Mutating a minibinder against a Sphingobium STAS/SEC14 protein

The target is a STAS/SEC14 domain-containing protein from Sphingobium.

Target sequence: MDKFDIVTEPAYKLIRATLSGFFDGATVAQFGRAVQMASAGMGCQSGEHLLLVDTTRCALQAQDVVGAFQALITDSPLKSKRIAIVTGSSLSRMQVRRILVRDQAMMFDNAADAEQWVLTGTLGAQAA

Starting binder sequence: SELEDLLFDMAQRALDFLRRRRRRGEEGDAGATLTFTFEALGRTFTITVPANVSVEDAERLFDAWLRRQ

The two are predicted to dock like this:
């Protein structure tokens, strides 16, 4: 069973990732490398790709996995321009917040708002 | 908030207990419950689940519990 799936939209320099189940440190590293390869494959320099991550099918991860995601974000050579994370529960949102404490990323409870924001930098009718 | 962070930590500790119990093959009796009790900020917090709850269902129950606090 795949723990993640990645689809790219090169016209927008967008990486769409769907995460599921439980991760371990090796799987976090595989995911990080896949995102880096996708960004490079689109010809992106650091700060150019957009990243949309759907975590609605993930279980709550163990603390060592949280640390691994934190390290991945800090150490990745090709940084994202924007990161949007879709979460499906309050527990998931709080865990993601702990992963992203040092980053410029936004969390969403639905994919439509996440996609609009990651692509445009603005929120729909509720952006003020 | 400080309260939200504490509630998350409480839920995570309870879930970790249930995950370890499941890995050891331990199952609760039908109709029995497990109660987790935490004290923080001068308050008492409890989480109660069926003793035979799956980890997936426990996550949903703890999420609902957190939202009610």

All structures and binding effects described here come from a prediction model, not from laboratory measurement.

Trial 1. If the starting binder is mutated by Gln12→Met, it is predicted to bind the target more strongly. Gln12, on the binder's first helix, hydrogen-bonds to target Gln63, whereas methionine rests against target Leu60. Binder Leu15 also reaches Leu60, while binder Phe8 leaves it and binder Glu59 loses contact with target Ala59. Nonpolar cover for Leu60 may be worth more than the lost hydrogen bond. This design becomes the incumbent.

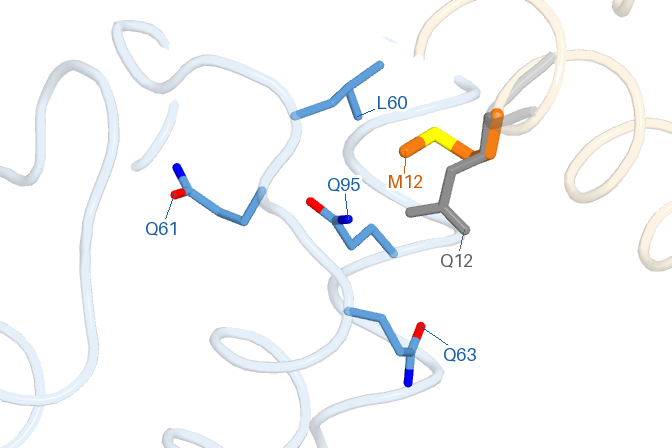
Gln12→Met, with the old side chain in gray, the new one in orange, and target Leu60, Gln61, Gln63 and Gln95 in blue. Dashes in these pictures mark polar contacts in a single prediction; the text counts only contacts that most of the models share.

Trial 2. When it comes to Arg19→Asp, predicted binding gets far worse. In the incumbent, Arg19 on the first helix lies against target Phe22 and hydrogen-bonds to the backbone of target Leu60. With aspartate, the model cannot place the binder reliably. A short, acidic side chain probably replaces neither arginine's reach nor its hydrogen-bond donors.

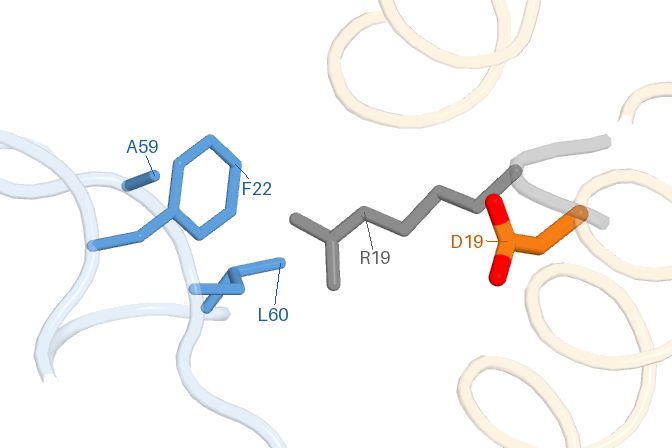
Arg19→Asp, with target Phe22, Ala59 and Leu60.

Trial 3. Model output for Met10→Ala: impaired binding. Neither residue at this first-helix position keeps a consistent contact with the target, but binder Leu15 loses its contact with target Leu60. The effect seems indirect, perhaps through how the helix sits in the binder's fold. Met10 stays.

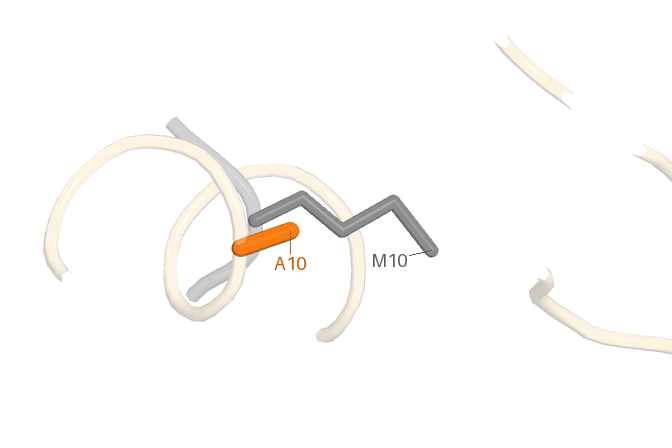
Met10→Ala, with no target residue near enough to draw.

Trial 4. If the incumbent takes Arg19→Lys, it is expected to bind less strongly. Lysine keeps the positive charge, yet the binding mode becomes uncertain. Charge alone appears insufficient: arginine's flat guanidinium group may be what lets one side chain meet both target Phe22 and the Leu60 backbone.

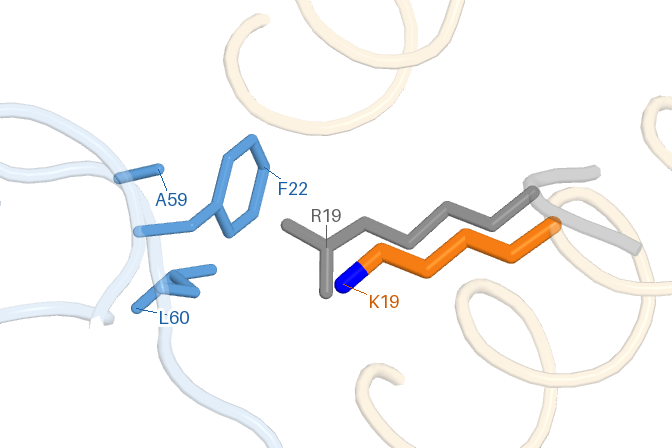
Arg19→Lys, with target Phe22, Ala59 and Leu60.

Trial 5. With Asp63→Ser, modelled binding gets much worse. Binder Asp63, on the second helix, sits against target Ser89, Ser90 and Leu91 and hydrogen-bonds to the backbone of the latter two. Carboxylates suit the exposed backbone amides at the start of a helix, which is where these target residues lie. Serine, shorter and neutral, probably cannot do the same job, and no dependable complex emerges.

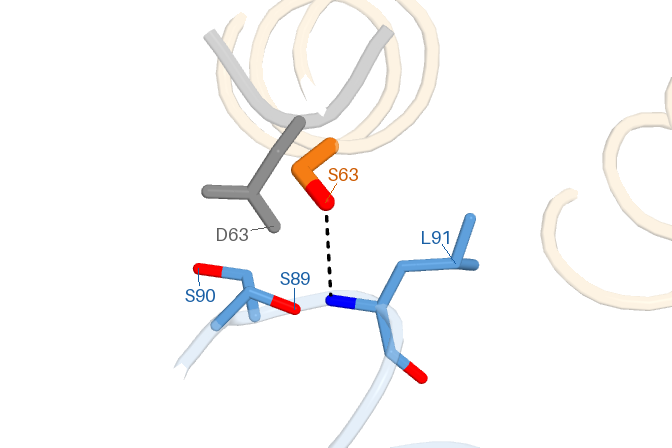
Asp63→Ser, with target Ser89, Ser90 and Leu91.

Trial 6. The model's output for Leu66→Ile is weaker binding. Leu66, on the second helix, touches target Met94. Isoleucine keeps that contact and adds target Leu91, but binder Leu15 comes away from target Leu60. Branching next to the backbone may shift the helices enough that a local gain costs a contact elsewhere. The incumbent stands.

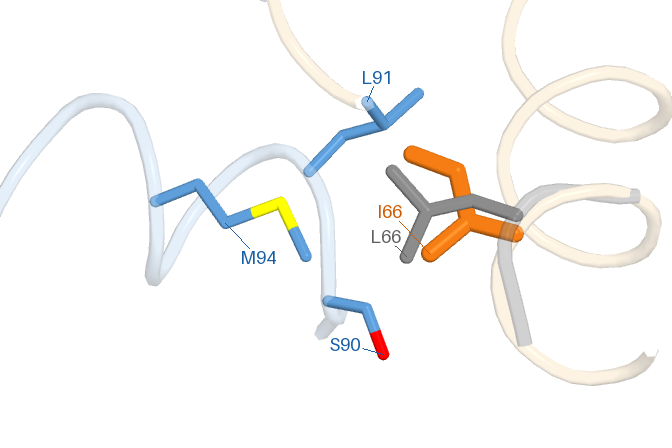
Leu66→Ile, with target Ser90, Leu91 and Met94.

Trial 7. If the mutation is Met10→Phe, the binder is predicted to bind far less strongly. Met10 has no lasting target contact to lose, and the variant has no settled placement, so contacts do not explain the result. Since alanine also scores below methionine, the binder's own core may need methionine's size and flexibility.

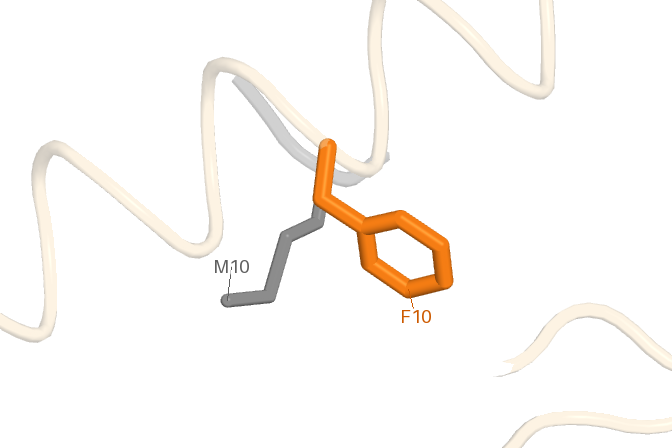
Met10→Phe, with no target residue within drawing range.

Trial 8. As for Asp63→Leu, computed binding gets far worse. Leucine resembles aspartate in shape, but its side chain cannot hydrogen-bond to the backbone of target Ser90 and Leu91, and the model finds no convincing arrangement. Together with the serine result, this points to the carboxylate as the useful feature.

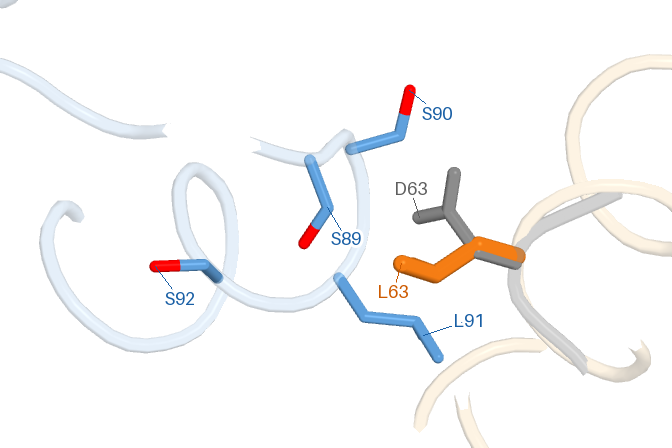
Asp63→Leu laid onto the incumbent's pose, with target Ser89, Ser90, Leu91 and Ser92.

Trial 9. Model output for Arg19→Trp: reduced binding. An indole could in principle stack with target Phe22, but the complex is too uncertain to show it. The rigid ring may be unable to reproduce arginine's bond to the target Leu60 backbone.

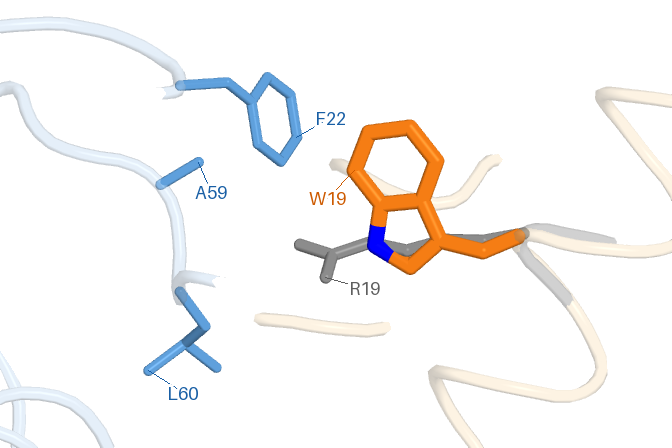
Arg19→Trp laid onto the incumbent's pose, with target Phe22, Ala59 and Leu60.

Trial 10. If the incumbent carries Phe62→Tyr, it is expected to bind less tightly. Phe62, on the second helix, only grazes target Leu91, and the tyrosine variant cannot be positioned with confidence. The added hydroxyl may be unwelcome in nonpolar surroundings, though the contacts do not establish this.

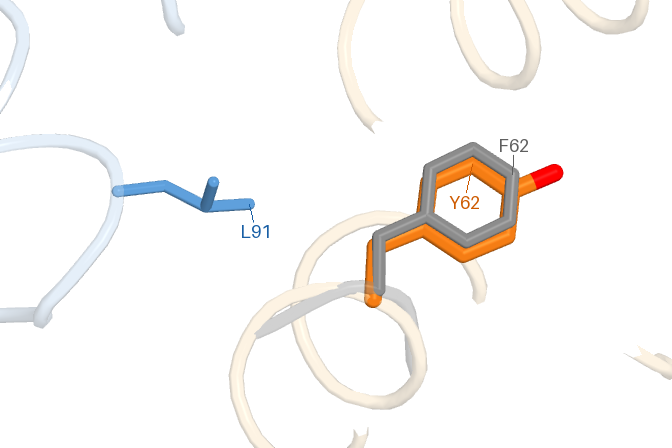
Phe62→Tyr, with target Leu91.

Trial 11. When it comes to Ala11→Phe, predicted binding falls sharply. Ala11, on the first helix, just brushes target Leu91. With phenylalanine there is no well-defined complex, which suggests that a space suited to a methyl group cannot hold a ring.

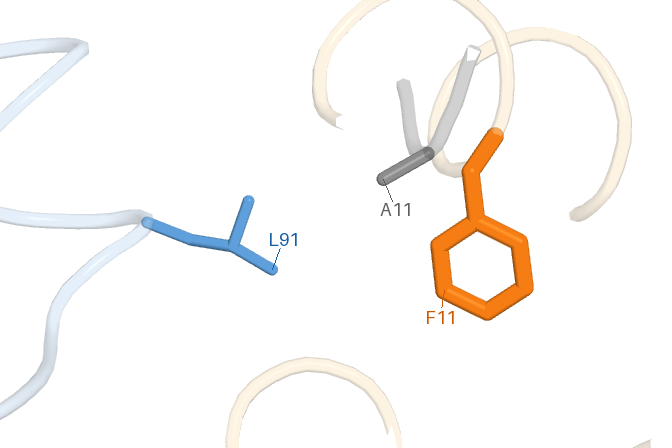
Ala11→Phe overlaid on the incumbent's pose, with target Leu91.

Trial 12. For Arg19→Leu, the model returns severely impaired binding. Leucine offers a nonpolar surface for target Phe22 but no side-chain donor for the target Leu60 backbone, and the binder's position is left unresolved. Arginine stays, apparently because it combines length, a flat face and hydrogen bonding.

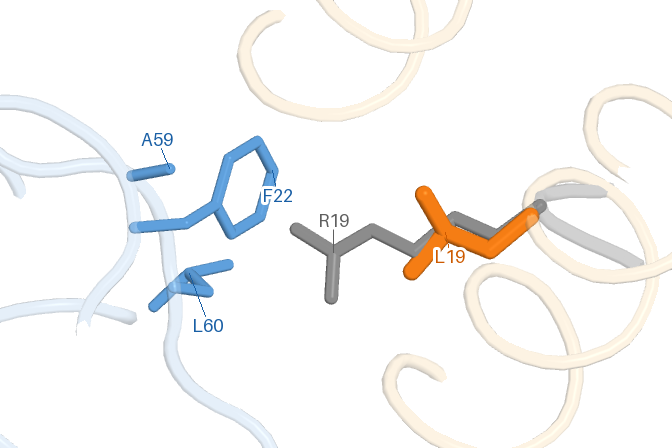
Arg19→Leu overlaid on the incumbent's pose, with target Phe22, Ala59 and Leu60.

Trial 13. If the binder is changed by Phe8→Ile, it is predicted to bind much less strongly. Phe8, on the first helix, lies along target Leu91, Met94, Gln95 and Arg98. Isoleucine is also hydrophobic, yet gives no trustworthy binding mode. Its branch beside the backbone may fit this patch poorly or strain the binder's helix.

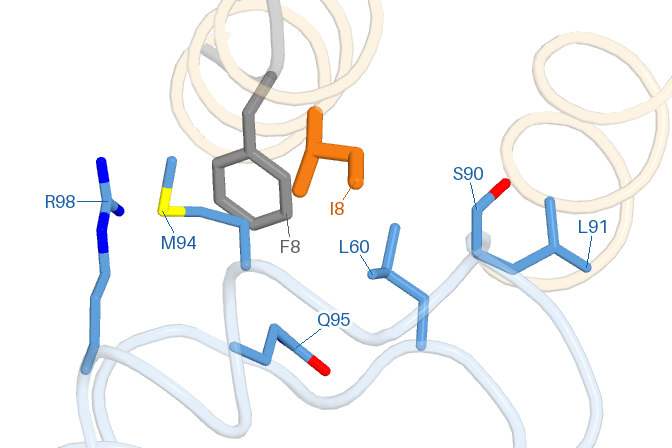
Phe8→Ile, with target Leu60, Ser90, Leu91, Met94, Gln95 and Arg98.

Trial 14. With Asp9→Gln, modelled binding gets far worse. Asp9, on the first helix, forms a salt bridge with target Arg98, and the glutamine variant has no reliable placement. The mutation both removes a charge and lengthens the side chain, so this trial alone cannot say which matters.

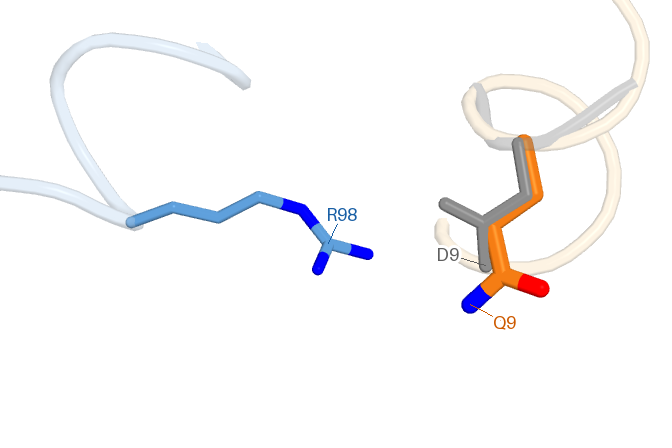
Asp9→Gln, with target Arg98.

Trial 15. Model output for Phe8→Leu: greatly improved binding. Leucine keeps the contacts with target Met94, Gln95 and Arg98 and trades Leu91 for Leu60. Binder Glu4 now meets target Met94, and binder Met12 adds target Ala62 and Gln63. Smaller than phenylalanine and branched farther out than isoleucine, leucine plausibly lets the first helix settle more snugly. The incumbent now carries Phe8→Leu + Gln12→Met.

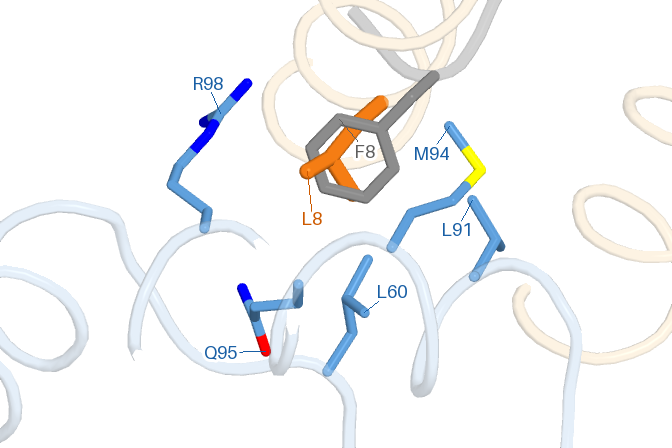
Phe8→Leu, with target Leu60, Leu91, Met94, Gln95 and Arg98.

Trial 16. If this incumbent takes Leu15→Ile, it is expected to bind less strongly. Isoleucine keeps this first-helix position in contact with target Leu60 and adds target Phe22, which binder Val55 also reaches. However, binder Arg19 loses its hydrogen bond to the Leu60 backbone, which may outweigh the added nonpolar contact. Leu15 stays.

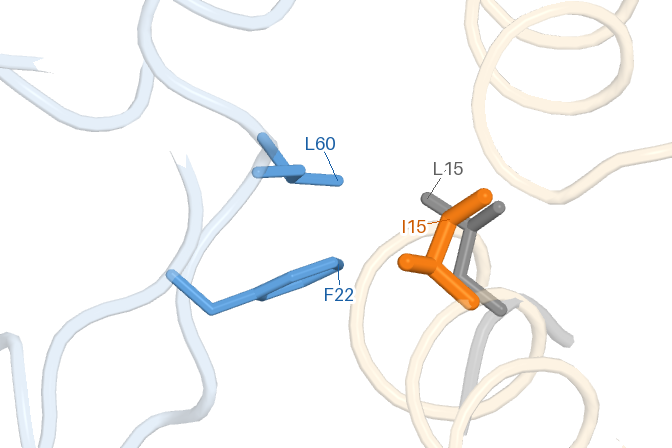
Leu15→Ile, with target Phe22 and Leu60.

Trial 17. As for Leu66→Phe, predicted binding gets better. In the incumbent, Leu66 touches target Leu91 and Met94. Phenylalanine keeps both and extends to target Ser90, which binder Arg67 now contacts too. The broad ring seems to cover this end of the target helix better than either leucine or isoleucine. The mutation joins the incumbent.

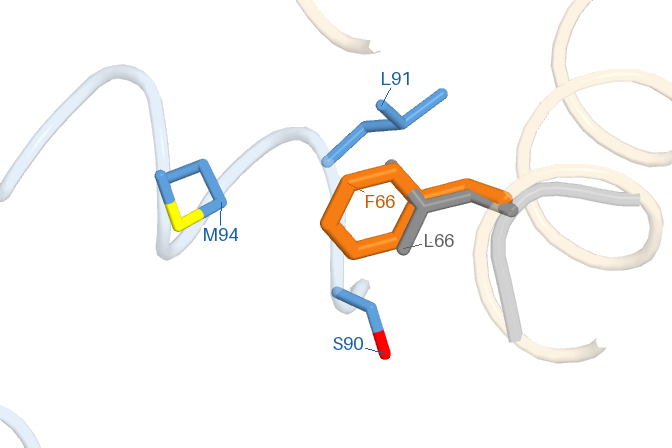
Leu66→Phe, with target Ser90, Leu91 and Met94.

Trial 18. For Asp9→Asn, the model gives essentially unaltered binding. The salt bridge to target Arg98 becomes a hydrogen bond. Asparagine is neutral like glutamine but as short as aspartate, so length may matter more than charge, although glutamine was tried on an earlier incumbent. Asp9 is retained.

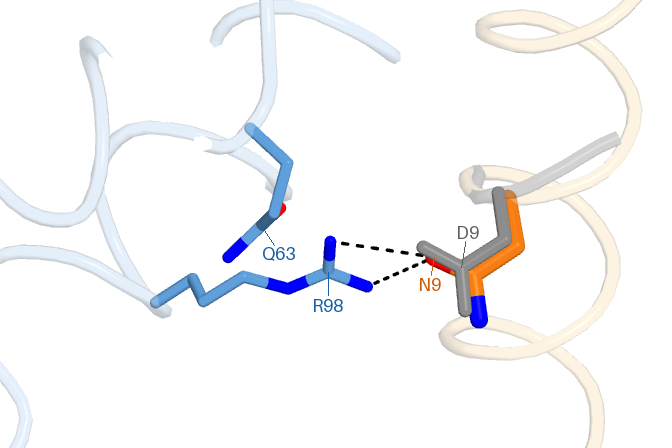
Asp9→Asn, with target Gln63 and Arg98.

The best design overall carries Phe8→Leu + Gln12→Met + Leu66→Phe. It is predicted to bind far better than the starting binder, and its interface is modelled with confidence.

Final binder sequence: SELEDLLLDMAMRALDFLRRRRRRGEEGDAGATLTFTFEALGRTFTITVPANVSVEDAERLFDAWFRRQ

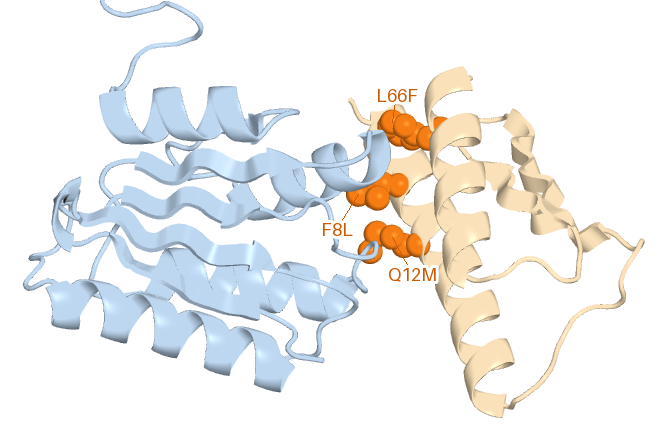
The final complex, with the target in pale blue, the binder in pale orange and the side chains that differ from the start as orange spheres.

Against this target, the predictions favor well-fitted nonpolar side chains around target Leu60 and along the helix bearing Leu91 and Met94. On the binder, that means leucine at 8 and 15, methionine at 12, phenylalanine at 66 and a small alanine at 11. They also favor polar anchors around this patch: binder Arg19 and Glu59 bond to the target Leu60 backbone, binder Asp63 to the target Ser90 and Leu91 backbone, and binder Asp5 and a short aspartate or asparagine at 9 engage target Arg98. The roles of Asp5 and Glu59 rest on modelled contacts alone.

On the binder, the predictions disfavor isoleucine at 8, 15 or 66, a bulky ring at 11, glutamine at 9, tyrosine at 62, and every replacement tried for Arg19 or Asp63. They also favor keeping Met10, even though it makes no consistent contact with the target.